The target was the bacterial cold shock-like protein CspD.

Target sequence: MQTGKVKWFNNAKGFGFIIADEGPDEDLFAHYSAIQTDGYKSLKAGQLVKFETTPGPKGVHAVNIVPL

Starting nanobody, numbered sequentially along the chain: QVQLVESGGGVVQTGDSLMLSCTVSGHTRYILALGWFRQTPRKQREFVAAIEVYIDSTIYGNSVKGRFTVSRDNAKNMVYLRMNSLKPEDTAVYFCAVKLPNREADLGVEDFDYWGQGTQVTVSS

In silico complex, binder last:
């Protein structure tokens, strides 16, 4: 797992983007369904997270996202 | 470093259909939205339609809803605007535009990052 920050997240649409602390400066797509919490699945700009990445046709996706 | 080239414009009659195409090239991997706008001599650029790429949502301006359809071919990096039931009021220069995920914003003219040169559509009576 790696760490990063939420760049922005639109709670009404259920998606946003994460920037990893290390590695290329690229936007990582984050869908609400990938958020690993027991409660309400949302993120906010600046939120620290742990996550994994997976390649996708629309770019790299963040998966197994854990708010810190 | 996204390049946009529109095609398919022309002169048609009221009631006709027309399909515009936009070729999107360059660094196209992280596109948040693909949009169509139009401009007439008397008005500022008007929102026509857009695709929000990551959620596969389409959005239409009120004046074209029900008549126009925006679509995308990911494999060809193409975006299309099918225009049905054309009216003289649809006469305009049509622009293709790209929005990157650099910030969360709406789908207004000021929110799109790259623009094509435009293609003229003229609908005669």

All structures and binding effects described here were computed, and would need to be confirmed by experiment.

The first design mutated the binder's arginine 29 to serine. This CDR1 arginine had rested against target Gly59. With the mutation, the modelled binder appeared to bind about as tightly as before. Ser29 made no consistent contact, suggesting that the arginine had contributed little. The starting design was retained.

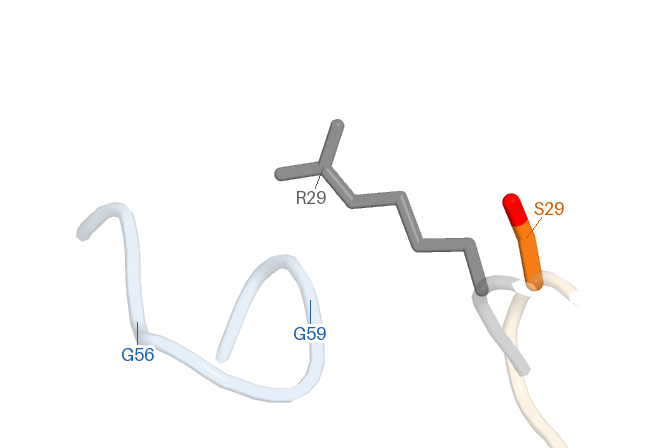
Arginine 29 to serine near target Gly56 and Gly59, with the old side chain gray, the new one orange and target residues blue. Throughout, dashed lines are the polar contacts of just the one model drawn; the text goes by what most predictions agree on, which may be fewer bonds.

Aspartate 56, a CDR2 residue salt-bridged to target Lys58, was mutated to glutamate. Following this change, the binder was predicted to bind about as tightly as the starting design, which was kept. Glu56 formed the same salt bridge, so the pairing apparently tolerated a longer side chain.

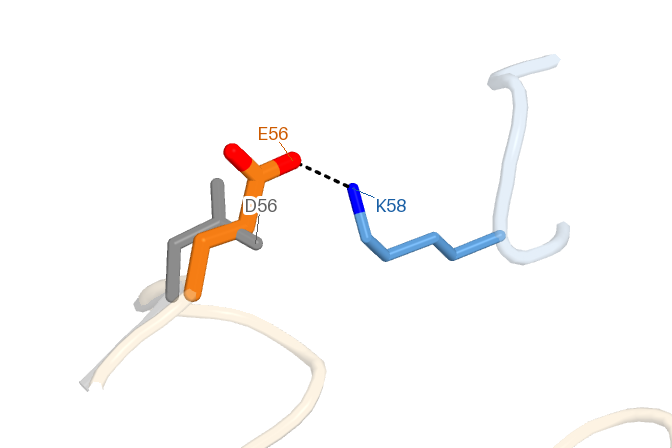
Aspartate 56 to glutamate beside target Lys58.

In CDR3, glutamate 104 was mutated to valine. The glutamate had packed against target Trp8 and Asn10 and hydrogen-bonded to the latter. In silico, affinity declined sharply, and the mutation was dropped. No reliable binding pose emerged. A branched, nonpolar side chain may have been ill-suited to a position beside the amide of Asn10.

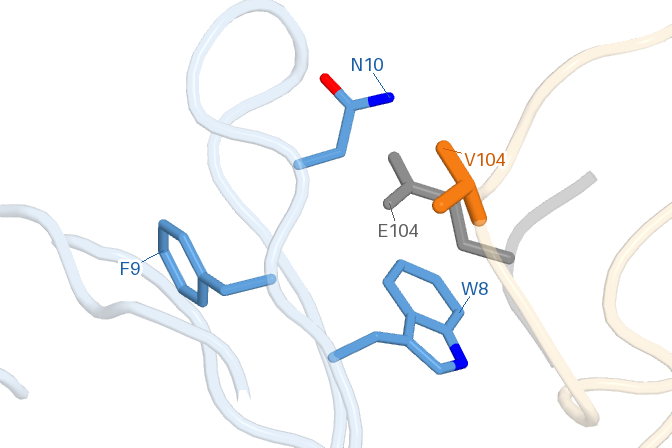
Glutamate 104 to valine near target Trp8, Phe9 and Asn10.

The binder's neighbouring arginine 103, which only grazed target Trp8, was mutated to tryptophan. With this mutation, predicted binding was weaker, and the starting design stood. The complex could not be modelled with confidence, and the arginine's marginal contact did not explain the loss.

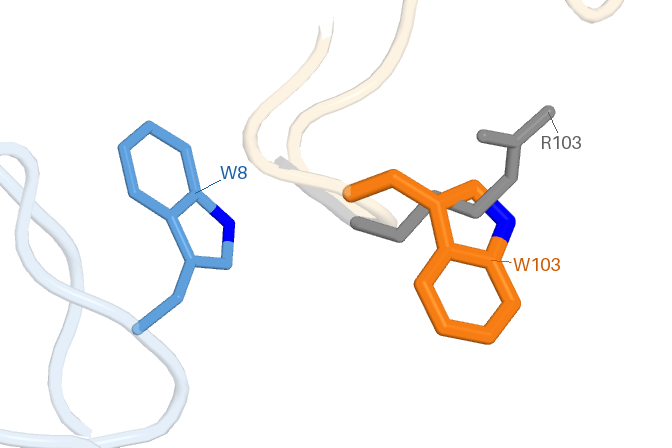
Arginine 103 to tryptophan beside target Trp8.

Tyrosine 30 in CDR1 was mutated to arginine. The tyrosine had hydrogen-bonded to target Glu26 and lain against Gly59. Following the mutation, the binder was expected to bind about as tightly as the starting design, which remained the best design so far. Arg30 hydrogen-bonded to the backbone of target Asp25, packed against Glu26 and formed a salt bridge with Asp27. These exposed interactions perhaps only offset those surrendered.

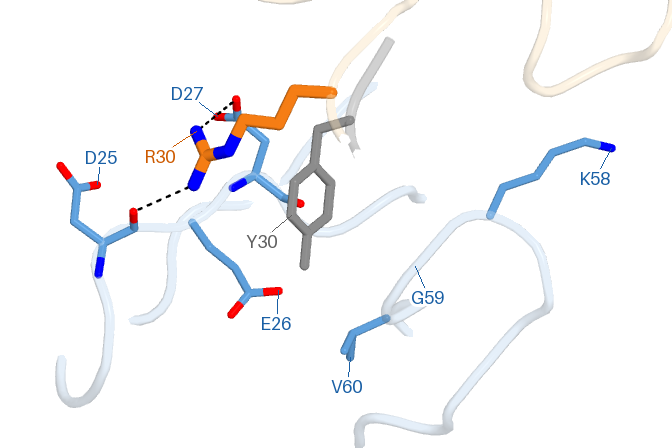
Tyrosine 30 to arginine near target Asp25, Glu26, Asp27 and Gly59.

Tyrosine 54 in CDR2 was mutated to arginine. Its ring had packed against target Phe17, Phe29 and Lys58, and it had hydrogen-bonded to the Lys58 backbone. In silico, affinity fell far below that of the starting design, and the variant was discarded. It had no dependable pose, plausibly because a flexible cation replaced an aromatic ring between two phenylalanines and a lysine.

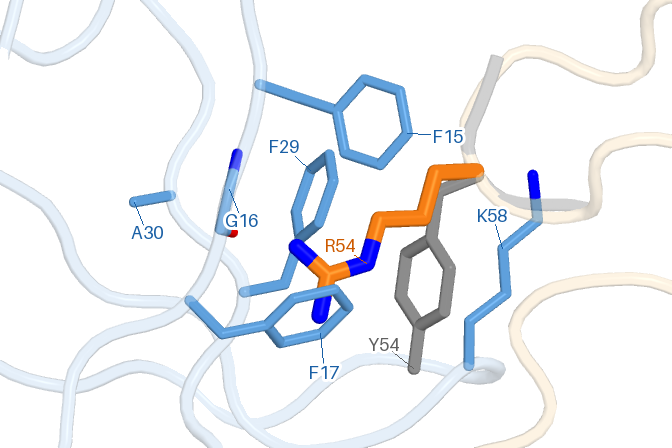
Tyrosine 54 to arginine, overlaid on the earlier pose, near target Phe17, Phe29 and Lys58.

The next design mutated the binder's tyrosine 30 to leucine, replacing the residue that touched target Glu26 and Gly59. With leucine, the modelled binder appeared to bind about as tightly, and the starting design was retained. Leu30 had no stable contact, and packing was also lost between binder Val53 and target Lys58 and between binder Pro101 and target Asp27. These contacts therefore seemed dispensable.

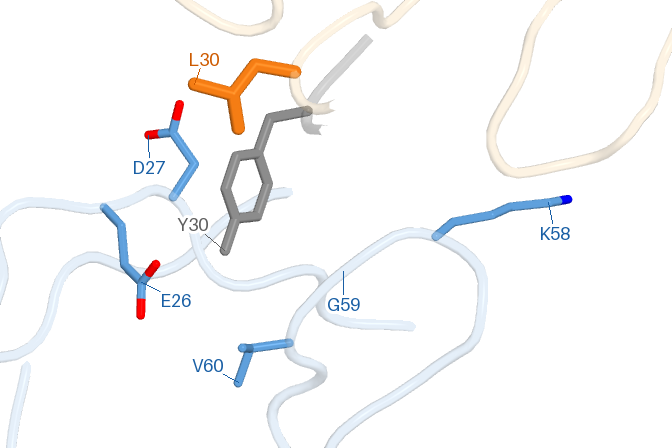
Tyrosine 30 to leucine near target Glu26, Asp27 and Gly59.

The same tyrosine 30, with its contacts to target Glu26 and Gly59, was then mutated to asparagine. Following this change, the binder was predicted to bind more tightly, and the variant became the best design so far. Asn30 hydrogen-bonded to the backbone of target Asp27. A short amide may have secured this acidic loop with less loss of flexibility than the long arginine, while offering a bond that leucine could not.

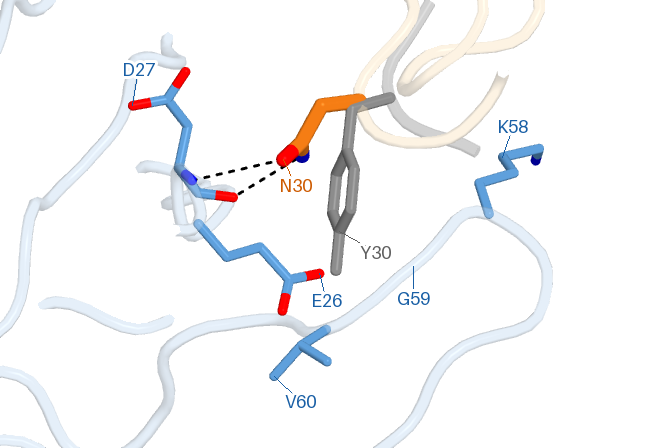
Tyrosine 30 to asparagine near target Glu26, Asp27 and Gly59.

The binder's new asparagine 30, bonded to the backbone of target Asp27, was mutated to aspartate. In silico, affinity declined steeply, so asparagine was kept. No credible pose was found. Although similar in shape, aspartate lacks the amide's hydrogen-bond donor and was probably repelled by target Glu26 and Asp27.

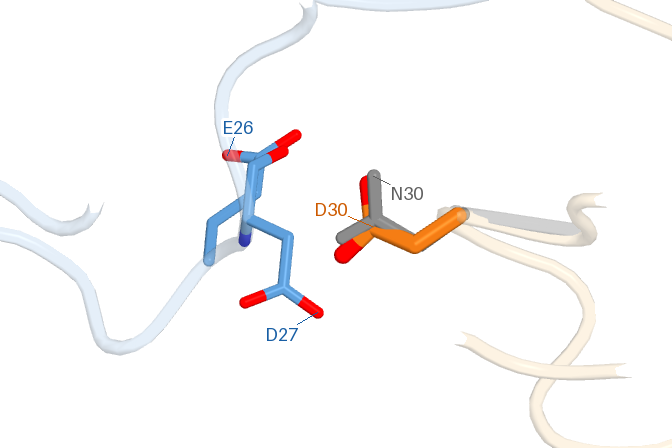
Asparagine 30 to aspartate, overlaid on the earlier pose, beside target Glu26 and Asp27.

The binder's tyrosine 54, still packed against target Phe17, Phe29 and Lys58, was mutated to aspartate. With this mutation, predicted binding was far weaker, and it was not carried forward. The pose was uncertain. Any attraction to Lys58 apparently could not repay the loss of the ring and the placement of a charge against phenylalanines.

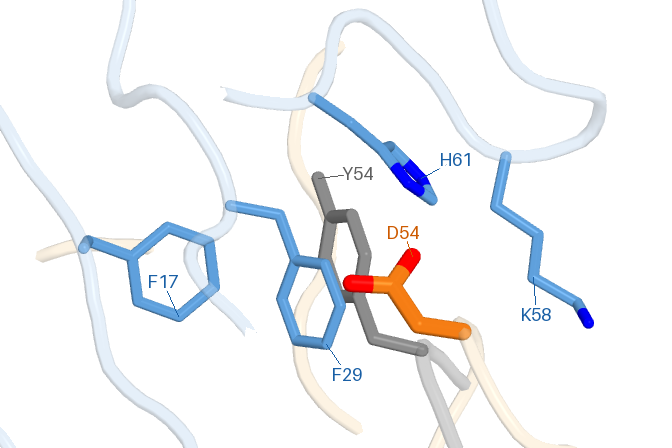
Tyrosine 54 to aspartate, overlaid on the earlier pose, near target Phe17, Phe29, Lys58 and His61.

Another design mutated tyrosine 54 to valine, at the same contact with target Phe17, Phe29 and Lys58. Following the change, the binder was expected to bind much less tightly, and tyrosine was retained. Again no reliable pose emerged. Hydrophobicity alone seemed insufficient, and all three replacements pointed to a need for a broad, flat ring.

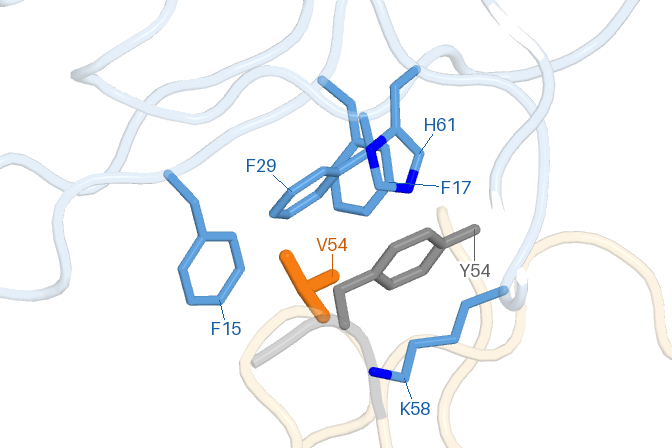
Tyrosine 54 to valine, overlaid on the earlier pose, near target Phe15, Phe17, Phe29 and Lys58.

Two CDR3 mutations were combined: glutamate 104 to leucine and aspartate 106 to glutamate. Glu104 had contacted target Trp8 and Asn10, whereas Asp106 had no lasting contact. In silico, affinity dropped far below that of the best design so far, and both were discarded. The binder could not be placed with confidence. The result echoed that of valine at position 104, although the two mutations could not be separated.

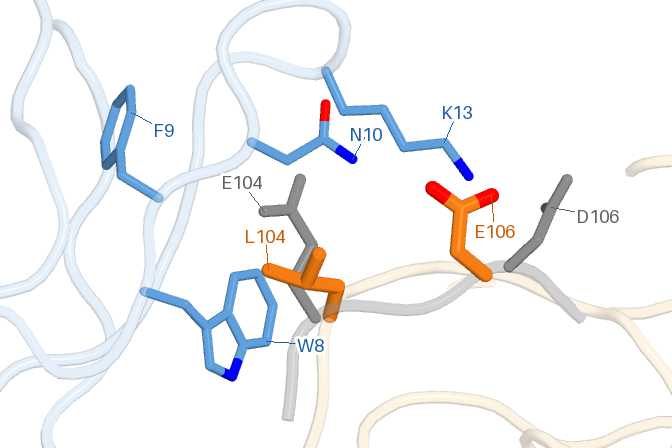
Glutamate 104 to leucine and aspartate 106 to glutamate near target Trp8, Asn10 and Lys13.

The binder's arginine 29, which no longer touched the target consistently in the Asn30 background, was mutated to leucine. With leucine, the modelled binder appeared to bind more tightly, making this the best design so far. Leu29 packed against target Lys58 and Gly59, and binder Tyr54 gained contact with target Phe15. Meanwhile, binder Leu32 lost target Phe17, and binder Asp56 lost its salt bridge. Leucine probably supplied a nonpolar surface that serine lacked, while removing a positive charge near Lys58.

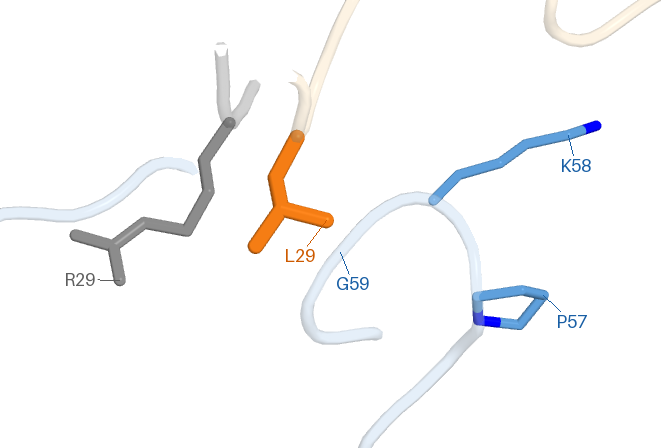
Arginine 29 to leucine beside target Pro57, Lys58 and Gly59.

The next design mutated the binder's tyrosine 54 to phenylalanine and glutamate 104 to serine. Tyr54 had packed against target Phe15, Phe17, Phe29 and Lys58, while Glu104 had packed against Trp8 and hydrogen-bonded to Asn10. Following these mutations, the binder was predicted to bind much more tightly, and both were carried forward.

Phe54 exchanged target Phe15 for Gly59 and His61, keeping its other partners, and Ser104 only brushed Trp8. Binder Leu32, Glu52 and Asp56 regained their packing on target Phe17, packing on Lys13 and salt bridge with Lys58, respectively, while binder Leu29 lost target Gly59. The ring may have seated better without its hydroxyl, and small, polar serine may have fitted where valine and leucine had not. Neither mutation could be credited alone, but the glutamate's hydrogen bond was evidently not essential.

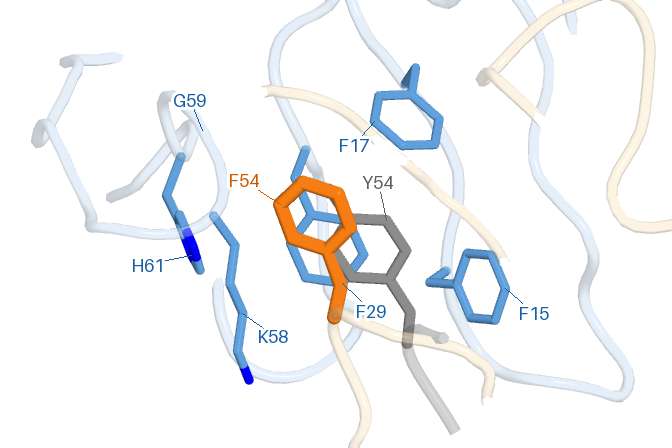
Tyrosine 54 to phenylalanine among target Phe15, Phe17, Phe29, Lys58, Gly59 and His61.

Alanine 105 in CDR3 was mutated to proline. The alanine had nestled against target Trp8, Asn10 and Phe15, with its backbone hydrogen-bonded to Lys13. In silico, affinity declined markedly, and alanine was kept. Pro105 touched only Trp8, and binder Asn102 lost its backbone bond to target Lys7. Proline, which is rigid and has no backbone NH, probably distorted the loop.

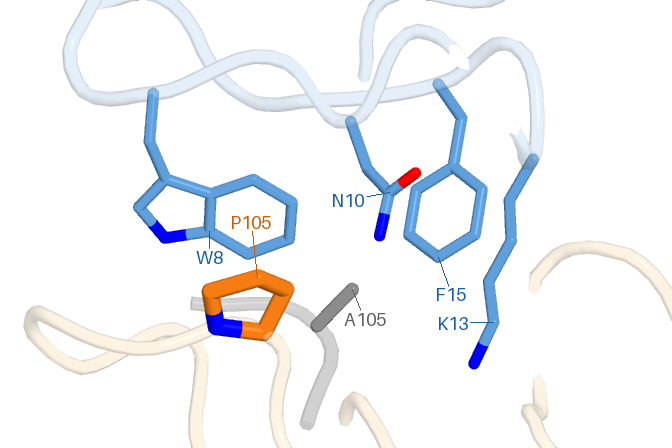
Alanine 105 to proline near target Trp8, Asn10, Lys13 and Phe15.

Asparagine 102 in CDR3, whose backbone hydrogen-bonded to target Lys7, was mutated to histidine. With this mutation, predicted binding was weaker, and it was not adopted. His102 barely reached target Lys7 and Trp8, and the bond was absent, suggesting that the bulkier side chain had shifted the backbone.

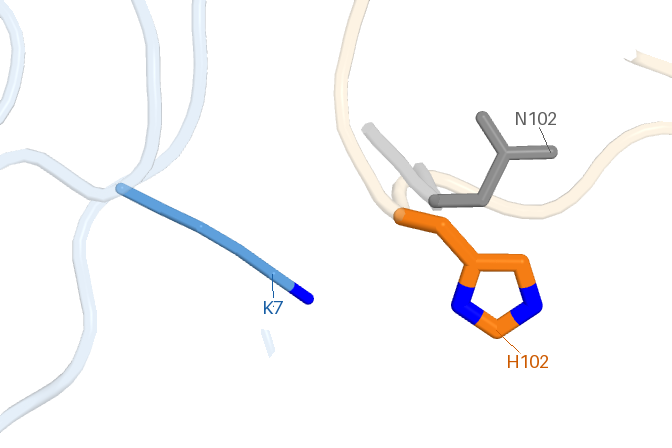
Asparagine 102 to histidine beside target Lys7.

The best design overall carried Leu29, Asn30, Phe54 and Ser104. Its interface was modelled with confidence, and it was predicted to bind far more tightly than the starting nanobody.

Final sequence: QVQLVESGGGVVQTGDSLMLSCTVSGHTLNILALGWFRQTPRKQREFVAAIEVFIDSTIYGNSVKGRFTVSRDNAKNMVYLRMNSLKPEDTAVYFCAVKLPNRSADLGVEDFDYWGQGTQVTVSS

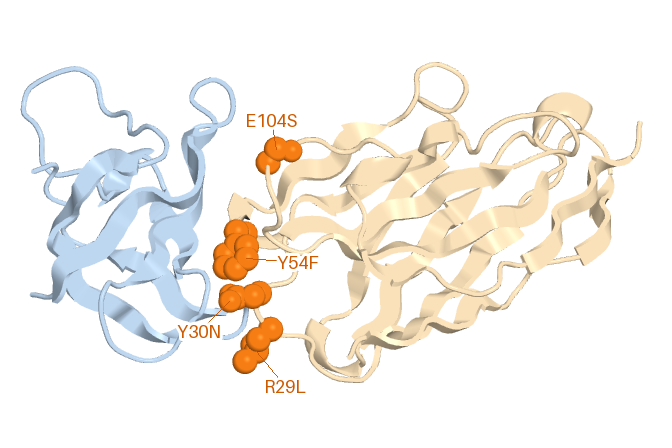
The final complex, with the target pale blue, the binder pale orange and the mutated side chains as orange spheres.

Overall, the predictions favored a binder that covered the target's aromatic face, formed by Trp8, Phe15, Phe17 and Phe29. Binder position 54 needed an aromatic ring, supported by the nonpolar contacts of binder Leu32, Ile55 and Pro101. In CDR1, leucine was preferred at position 29, against target Lys58, and a neutral amide at position 30, by the backbone of target Asp27. Acidic binder residues at 52 and 56 paired with target Lys13 and Lys58, and either acid served at 56. In CDR3, the predictions favored keeping Asn102 and Ala105, with their backbone bonds to target Lys7 and Lys13, and a polar residue at 104. They disfavored charged or small side chains at 54, a negative charge at 30, aliphatic residues at 104, histidine at 102, tryptophan at 103 and proline at 105.